# Fitting a nanobody around a leucine on HipB

One leucine projects from a helix of the bacterial antitoxin HipB, our target, and all three CDR loops of the starting nanobody gather around it.

Target: MDFYFSTESEIRVELGQRLAKLRIAKSLTQSELALKAGVGIATLQRFEQGEGATLSTFIRLMTALGAIQELDILAQTKDVTINALEQYHALKDRKRVAKKKS

Starting nanobody: QVQLQESGGGLVQAGGSLRLSCATSTHLSRINGVAWFRQAPGKEREFVAVLFLSGGSADYANSVKNRFTISRDNAKNTVYLQMNSLKPEDTAVYYCAADSPVKGSSSGDYVINWGQGTQVTVSS

This is the structural model for those sequences.
């Protein structure tokens, strides 16, 4: 599934289904995962059906499934490193800093 | 609903041991699982260990693997958490939680019940 071309509802359904598949692969019932995660079973059921959950609930579920590391790459800065930013600002200073005008 | 009471907390030196007890108000045969969680001041509640009573399997947080052991005594309706090689970072309030059927539910619904907690303090 390509999330770039998906609606929010489609993404929620897909993530719910992926979580359910991972739970089953680990041989856990919904009741067992809910207990391990410390969340209500109805909350887990709604998430797996694609109805969403709080971010806290999602993090607890992913932690209980041993999959929280999959979130490590989310929303990281992709465009520049600190070194690249420093190089960019050094070039701007050679050409008279434009921020003095603004 | 199932009532849970933790006990066995206290003050212990680093490297020491404690055994926590989670006494349930019903027979363990009526409970699907019992888990231990802990919460240190200013932190979120975190998973420690779970015992799935129907299958007898156990699972542990990585931070406590090989140091903590979860077990049960069916005759006493009690689940235990044996905590060995304790570290200052194990200092927290420890809660037990049980997953059990809702009484009177025709659909077999389940609910998680929580104990009140027991303080564990590990001094360096």
């Amino acid at each position: 599934m390509d999330f770039y071309f998906s609606t929010e509802s489609e993404i929620r359904v897909e993530l719910g289904q992926r979580l359910a598949k991972l739970r089953i692969a680990k041989s856990l019932t919904q009741s067992e995962l809910a207990l391990k995660a410390g969340v209500g079973i109805a909350t887990l059921q709604r998430f797996e059906q694609g109805e969403g959950a709080t971010l806290s609930t999602f993090i607890r579920l992913m932690t209980a499934l041993g999959a929280i590391q999959e979130l490590d790459i989310l929303a990281q800065t992709k465009d520049v490193t600190i070194n690249a930013l420093e190089q960019y600002h050094a070039l701007k200073d050679r050409k008279r800093v434009a921020k003095k005008k603004s | 609903q199932v009532q849970l009471q933790e006990s066995g907390g206290g003050l212990v030196q680093a490297g020491g041991s404690l055994r926590l007890s989670c006494a349930t108000s019903t027979h363990l045969s009526r409970i699907n699982g019992v888990a231990w969680f802990r919460q240190a001041p200013g932190k979120e509640r975190e998973f420690v260990a779970v015992l799935f009573l129907s299958g007898g399997s156990a699972d542990y947080a990585n931070s406590v693997k090989n140091r903590f052991t979860i077990s049960r005594d069916n005759a006493k309706n009690t689940v235990y958490l044996q905590m060995n090689s304790l570290k200052p970072e194990d200092t927290a309030v420890y809660y037990c939680a049980a997953d059990s059927p809702v009484k009177g539910s025709s659909s077999g619904d389940y609910v998680i019940n929580w104990g009140q907690g027991t303080q564990v303090t590990v001094s360096s």

That leucine is the target's L35, numbering each chain sequentially rather than by an antibody scheme. All structures and binding outcomes here are computed, not measured. Each round mutates the best design so far, the template, and mutations carry forward only if the prediction improves.

## The leucine pocket and its rim

Problem 1: The binder's A35 rests against target L35, while its Y110 grazes target S31 and I41. Would an A35→T, Y110→N variant bind better or worse than the template?

Solution: Far worse, the prediction says, with no reliable binding arrangement. Branched threonine may crowd the leucine, though either mutation could be responsible.

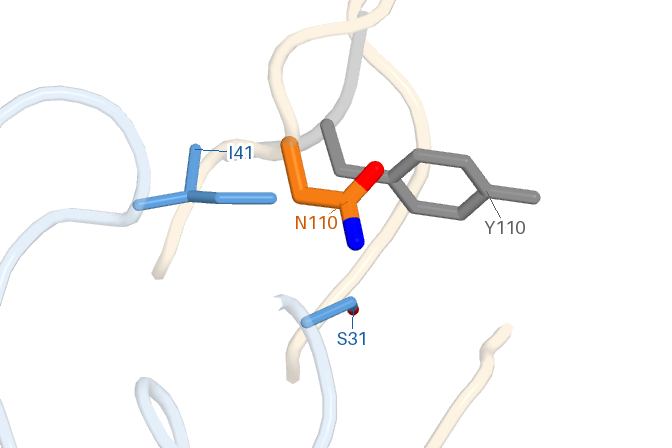
Y110→N overlaid on the template pose near target S31 and I41, with the old side chain gray, the new one orange and target residues blue. Dashes in these pictures mark polar contacts in a single prediction; the text goes by what most predictions agree on, which may be fewer bonds.

Problem 2: The binder's F52 lies against target L28 and E32, and its A97 brushes target L35. Does F52→L with A97→V compromise binding?

Solution: Yes, severely in the model, which cannot place the binder confidently. Losing the ring's broad surface is one plausible cause.

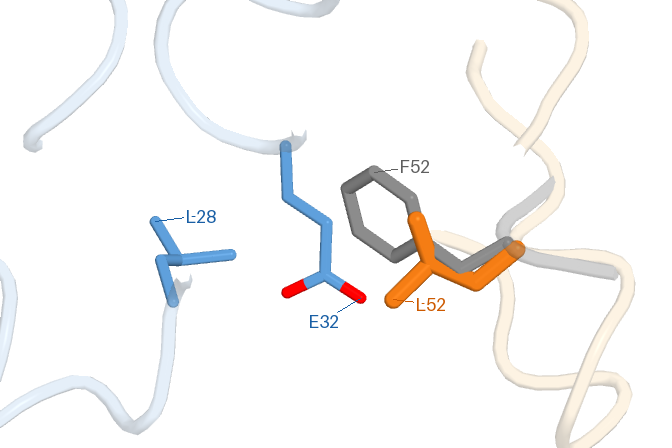
F52→L overlaid on the template pose, beside target L28 and E32.

Problem 3: The binder's D59 forms a salt bridge with target K36, and its A98 just reaches target L35. What happens to binding with D59→E and A98→P?

Solution: It probably deteriorates sharply, as no dependable pose emerges. Glutamate keeps the charge but may misplace it, and proline could distort the base of CDR3.

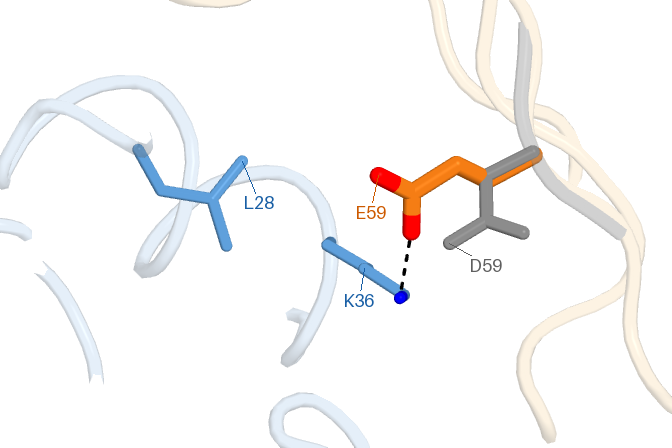
D59→E with target L28 and K36.

Problem 4: The binder's F52 covers target L28 and E32, and its Y110 skims target S31 and I41. Is a variant with F52→K and Y110→G a better or worse one to order?

Solution: Much worse; predicted binding drops and the placement is uncertain. Removing two aromatic rings probably strips away useful packing.

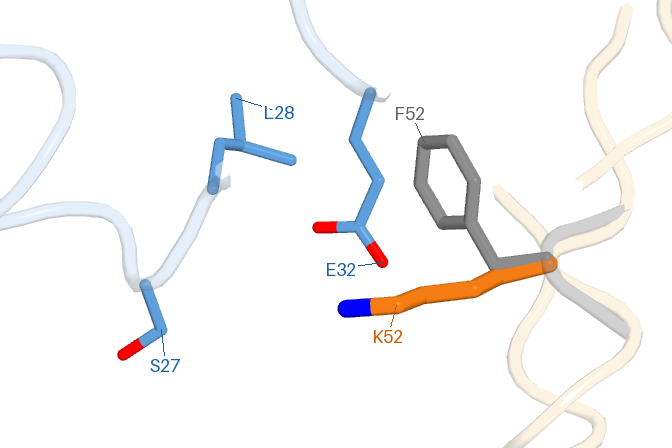
F52→K overlaid on the template pose, near target S27, L28 and E32.

## CDR1 and the neighboring loops

Problem 5: The binder's N32 lightly touches target S31, and its A35 meets target L35. Does N32→Q with A35→Y compromise binding?

Solution: Yes, the computed loss is large, with no convincing complex. Tyrosine may be too big for a space that suits alanine.

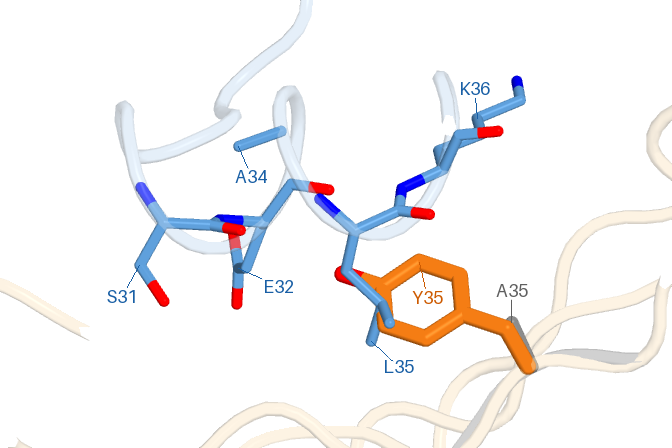
A35→Y overlaid on the template pose, around target A34, L35 and K36.

Problem 6: The binder's G33 and S54 make glancing contact with target L35 and E32, respectively. What happens with G33→S and S54→V?

Solution: Binding is expected to fall steeply, and the pose is unresolved. Such faint original contacts don't explain the loss.

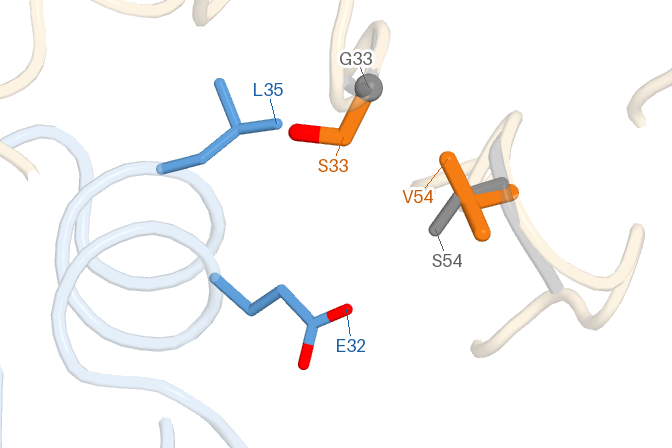
G33→S and S54→V overlaid on the template pose, with target E32 and L35.

Problem 7: The binder's N32 grazes target S31, while its D99 hydrogen-bonds to that serine and leans on target L35. Is binding better or worse with N32→Q and D99→R?

Solution: Far worse in the model, which finds no trustworthy fit. Long, charged arginine may be hard to accommodate beside the leucine.

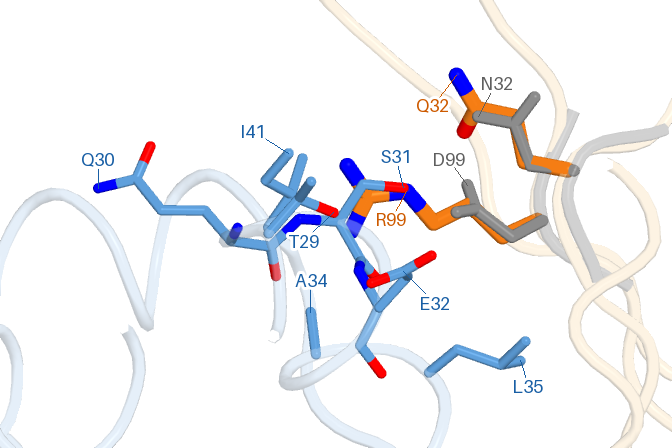
D99→R and N32→Q overlaid on the template pose, near target S31, E32 and L35.

Problem 8: The binder's N32 sits at the edge of target S31, and its F52 against target L28 and E32. Does N32→L with F52→R compromise binding?

Solution: Yes, predicted binding suffers heavily, without a clear pose. Arginine could in principle pair with the target's glutamate, but may be a poor substitute for a ring against its L28.

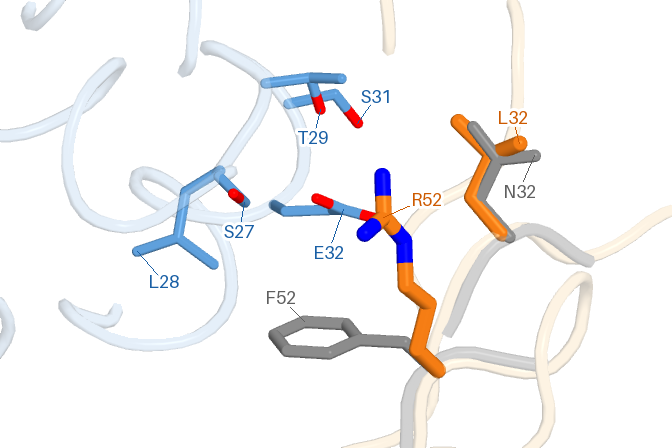
F52→R and N32→L overlaid on the template pose, near target L28, S31 and E32.

## CDR3 and CDR2 along the helix

Problem 9: The binder's F52 contacts target L28 and E32, and its A97 scarcely reaches target L35. What happens with F52→Y and A97→W?

Solution: Binding probably deteriorates greatly, with no credible complex. Tyrosine adds only a hydroxyl, so the jump from alanine to tryptophan seems the likelier problem.

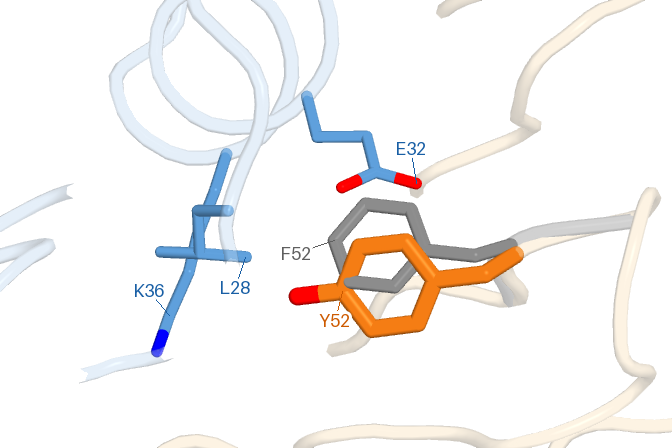
F52→Y overlaid on the template pose, with target L28, E32 and K36.

Problem 10: The binder's A98 brushes target L35, and its Y110 skims target S31 and I41. Would an A98→V, Y110→H variant bind better or worse?

Solution: Better; predicted binding improves, and both mutations enter the template. H110 settles against target S31, while V98 makes no lasting target contact. Histidine may fit more closely, or valine may brace the loop.

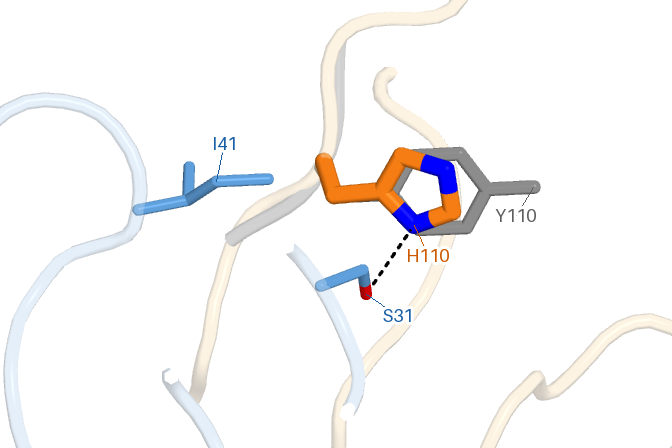
Y110→H beside target S31 and I41.

Problem 11: The binder's A97 grazes target L35, while its D99 presses on that leucine and hydrogen-bonds to target S31. Does A97→W with D99→M compromise binding?

Solution: Yes, drastically in the prediction, which offers no reliable pose. Both variants with W97 fare badly, suggesting crowding, although neither isolates it.

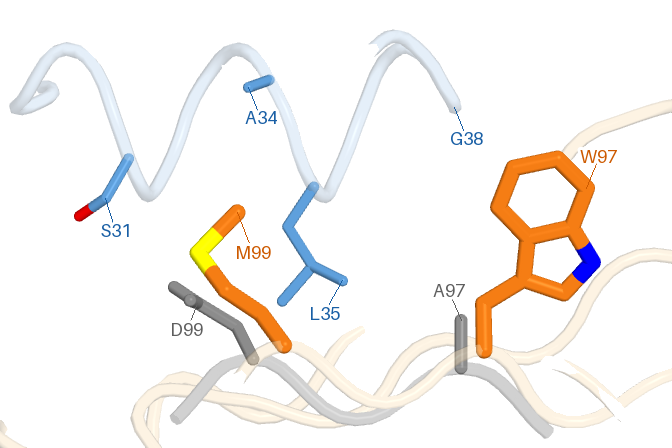
D99→M and A97→W with target S31, A34, L35 and G38.

Problem 12: The binder's N32 now has no consistent target contact, and its I112 rests on target L35. What happens with N32→D and I112→N?

Solution: Binding probably weakens. D32 just reaches target S31, N112 loses the leucine, and the binder shifts, taking its W114 off target G38. Replacing a greasy pocket wall with a polar amide is the likely cause.

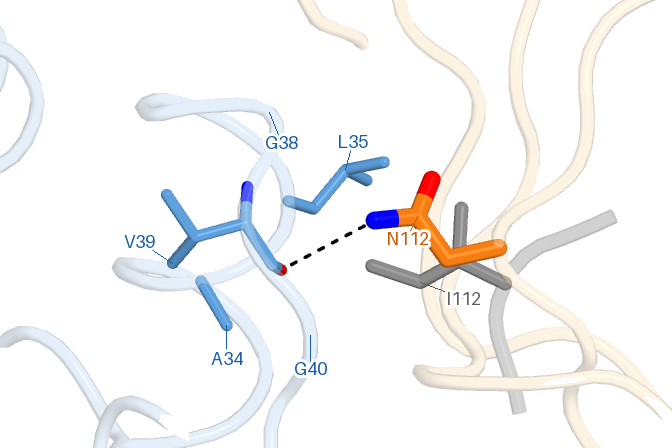
I112→N near target A34, L35 and G38.

Problem 13: The binder's D59 pairs with target K36, and its D99 engages target S31 and L35. Is binding better or worse with D59→E and D99→L?

Solution: Far worse by prediction, with no settled placement. E59 again accompanies a large loss, so the salt bridge may need aspartate's shorter reach, but L99 could also crowd the pocket.

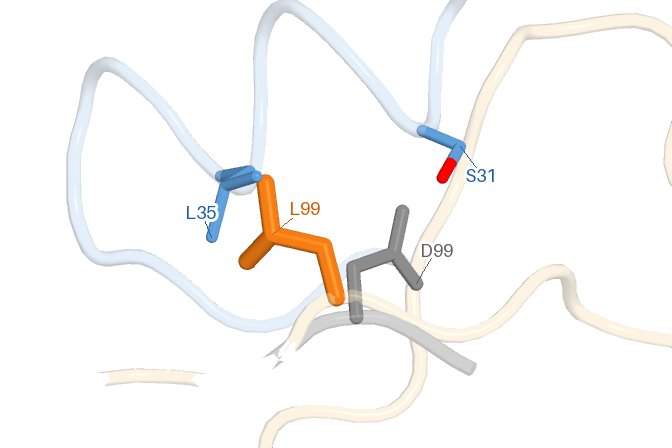
D99→L overlaid on the template pose, beside target S31 and L35.

Problem 14: The binder's F52 lies on target L28 and E32, while its D99 hydrogen-bonds to target S31 and touches L35. Does F52→Y with D99→S compromise binding?

Solution: No, it is a predicted improvement, and both mutations are kept. Y52 retains the ring's contacts, and S99 stays against target L35 without the hydrogen bond. A small, neutral residue may suit that hydrophobic neighbor better, though tyrosine could contribute too.

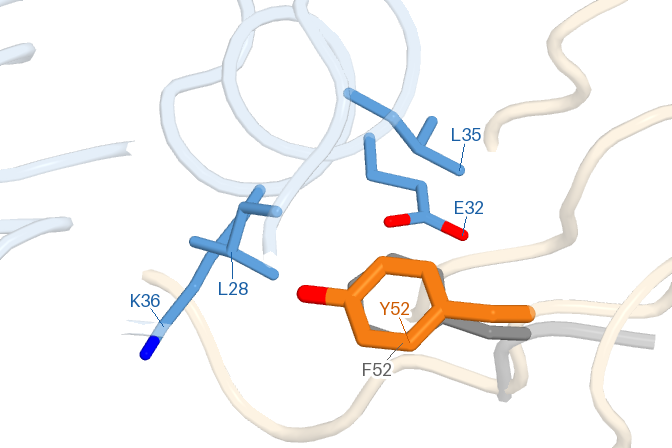
F52→Y with target L28, E32, L35 and K36.

## The flanks and the pocket walls

Problem 15: The binder's G55 has no stable target contact, and its H110 now lies against target S31 and I41. What happens with G55→R and H110→Y?

Solution: Binding probably improves, and this becomes the template. R55 hydrogen-bonds to the backbone of target S27 and forms a salt bridge with target E32. The restored Y110 keeps histidine's partners, and the binder's N32 gains a hydrogen bond to target S31. The new polar links plausibly help, but neither mutation is tested alone.

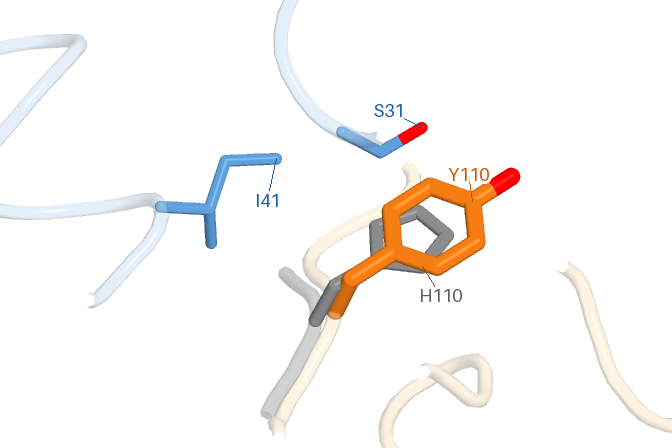
H110→Y beside target S31 and I41.

Problem 16: The binder's Y110 sits against target S31 and I41, and its I112 against target L35. Would a Y110→L, I112→N variant bind better or worse?

Solution: Worse; modelled binding drops. The binder shifts, leaving L110 grazing target G38, V39 and G40, N112 without a steady partner, and W114 off target G38. The echo of round 12 suggests that I112 helps hold the binder in position.

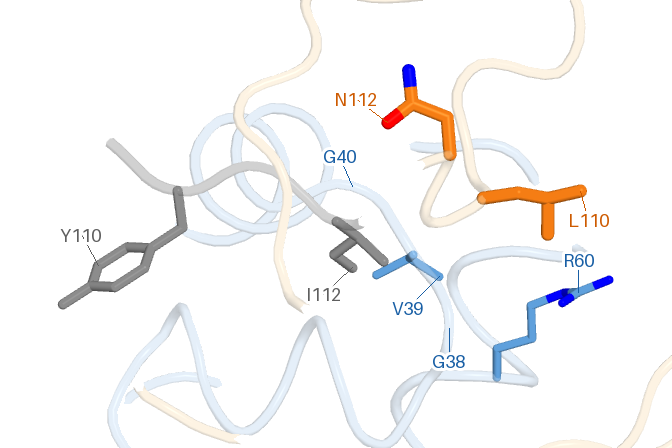
Y110→L and I112→N near target G38, V39, G40 and R60, with the old binder overlaid on the new pose.

Problem 17: The binder's A35 nestles against target L35, which its A97 only brushes. Does A35→R with A97→L compromise binding?

Solution: Yes, the predicted loss is large, with no dependable pose, so the template stands. Two larger side chains probably overfill the leucine's pocket.

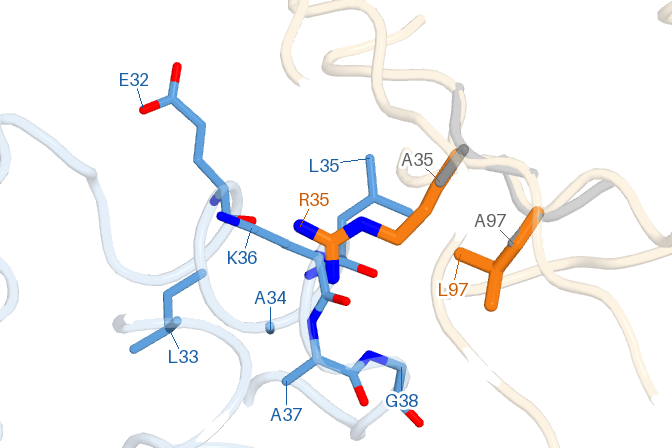
A35→R and A97→L overlaid on the template pose, around target A34, L35 and K36.

## What HipB wants from a binder

The best design comes from round 15 and carries F52→Y, G55→R, A98→V and D99→S. It is predicted to bind far better than the start, with a confidently modelled interface.

Final nanobody: QVQLQESGGGLVQAGGSLRLSCATSTHLSRINGVAWFRQAPGKEREFVAVLYLSRGSADYANSVKNRFTISRDNAKNTVYLQMNSLKPEDTAVYYCAVSSPVKGSSSGDYVINWGQGTQVTVSS

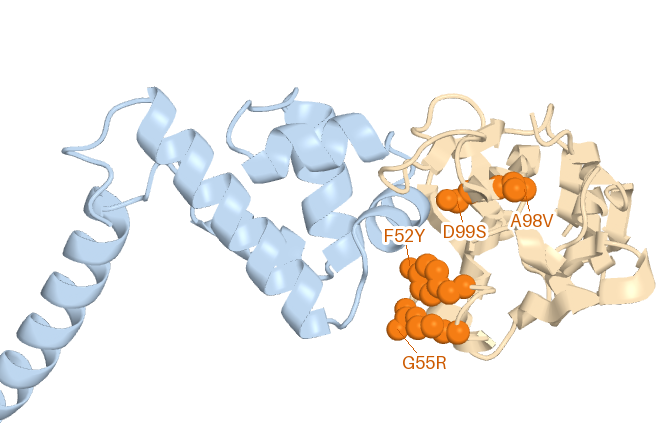
The final complex, with HipB pale blue, the nanobody pale orange and side chains that differ from the start as orange spheres.

The predictions favor a snug, uncharged pocket for target L35, built from the binder's small A35 and S99 and hydrophobic V50 and I112. Aromatic binder residues surround it: Y52 on target L28 and E32, Y110 on target S31 and I41, and the framework's F37, F47 and W114 along target K36 to G38. At the rim, they favor matched polar partners, with the binder's R55 meeting target S27 and E32, its D59 meeting target K36, and its N32 meeting target S31.

Because mutations come in pairs, the cautions for single positions are inferences. On the binder, the predictions argue against enlarging A35 or A97, putting bulk at 99, losing the ring at 52, lengthening D59 or making I112 polar.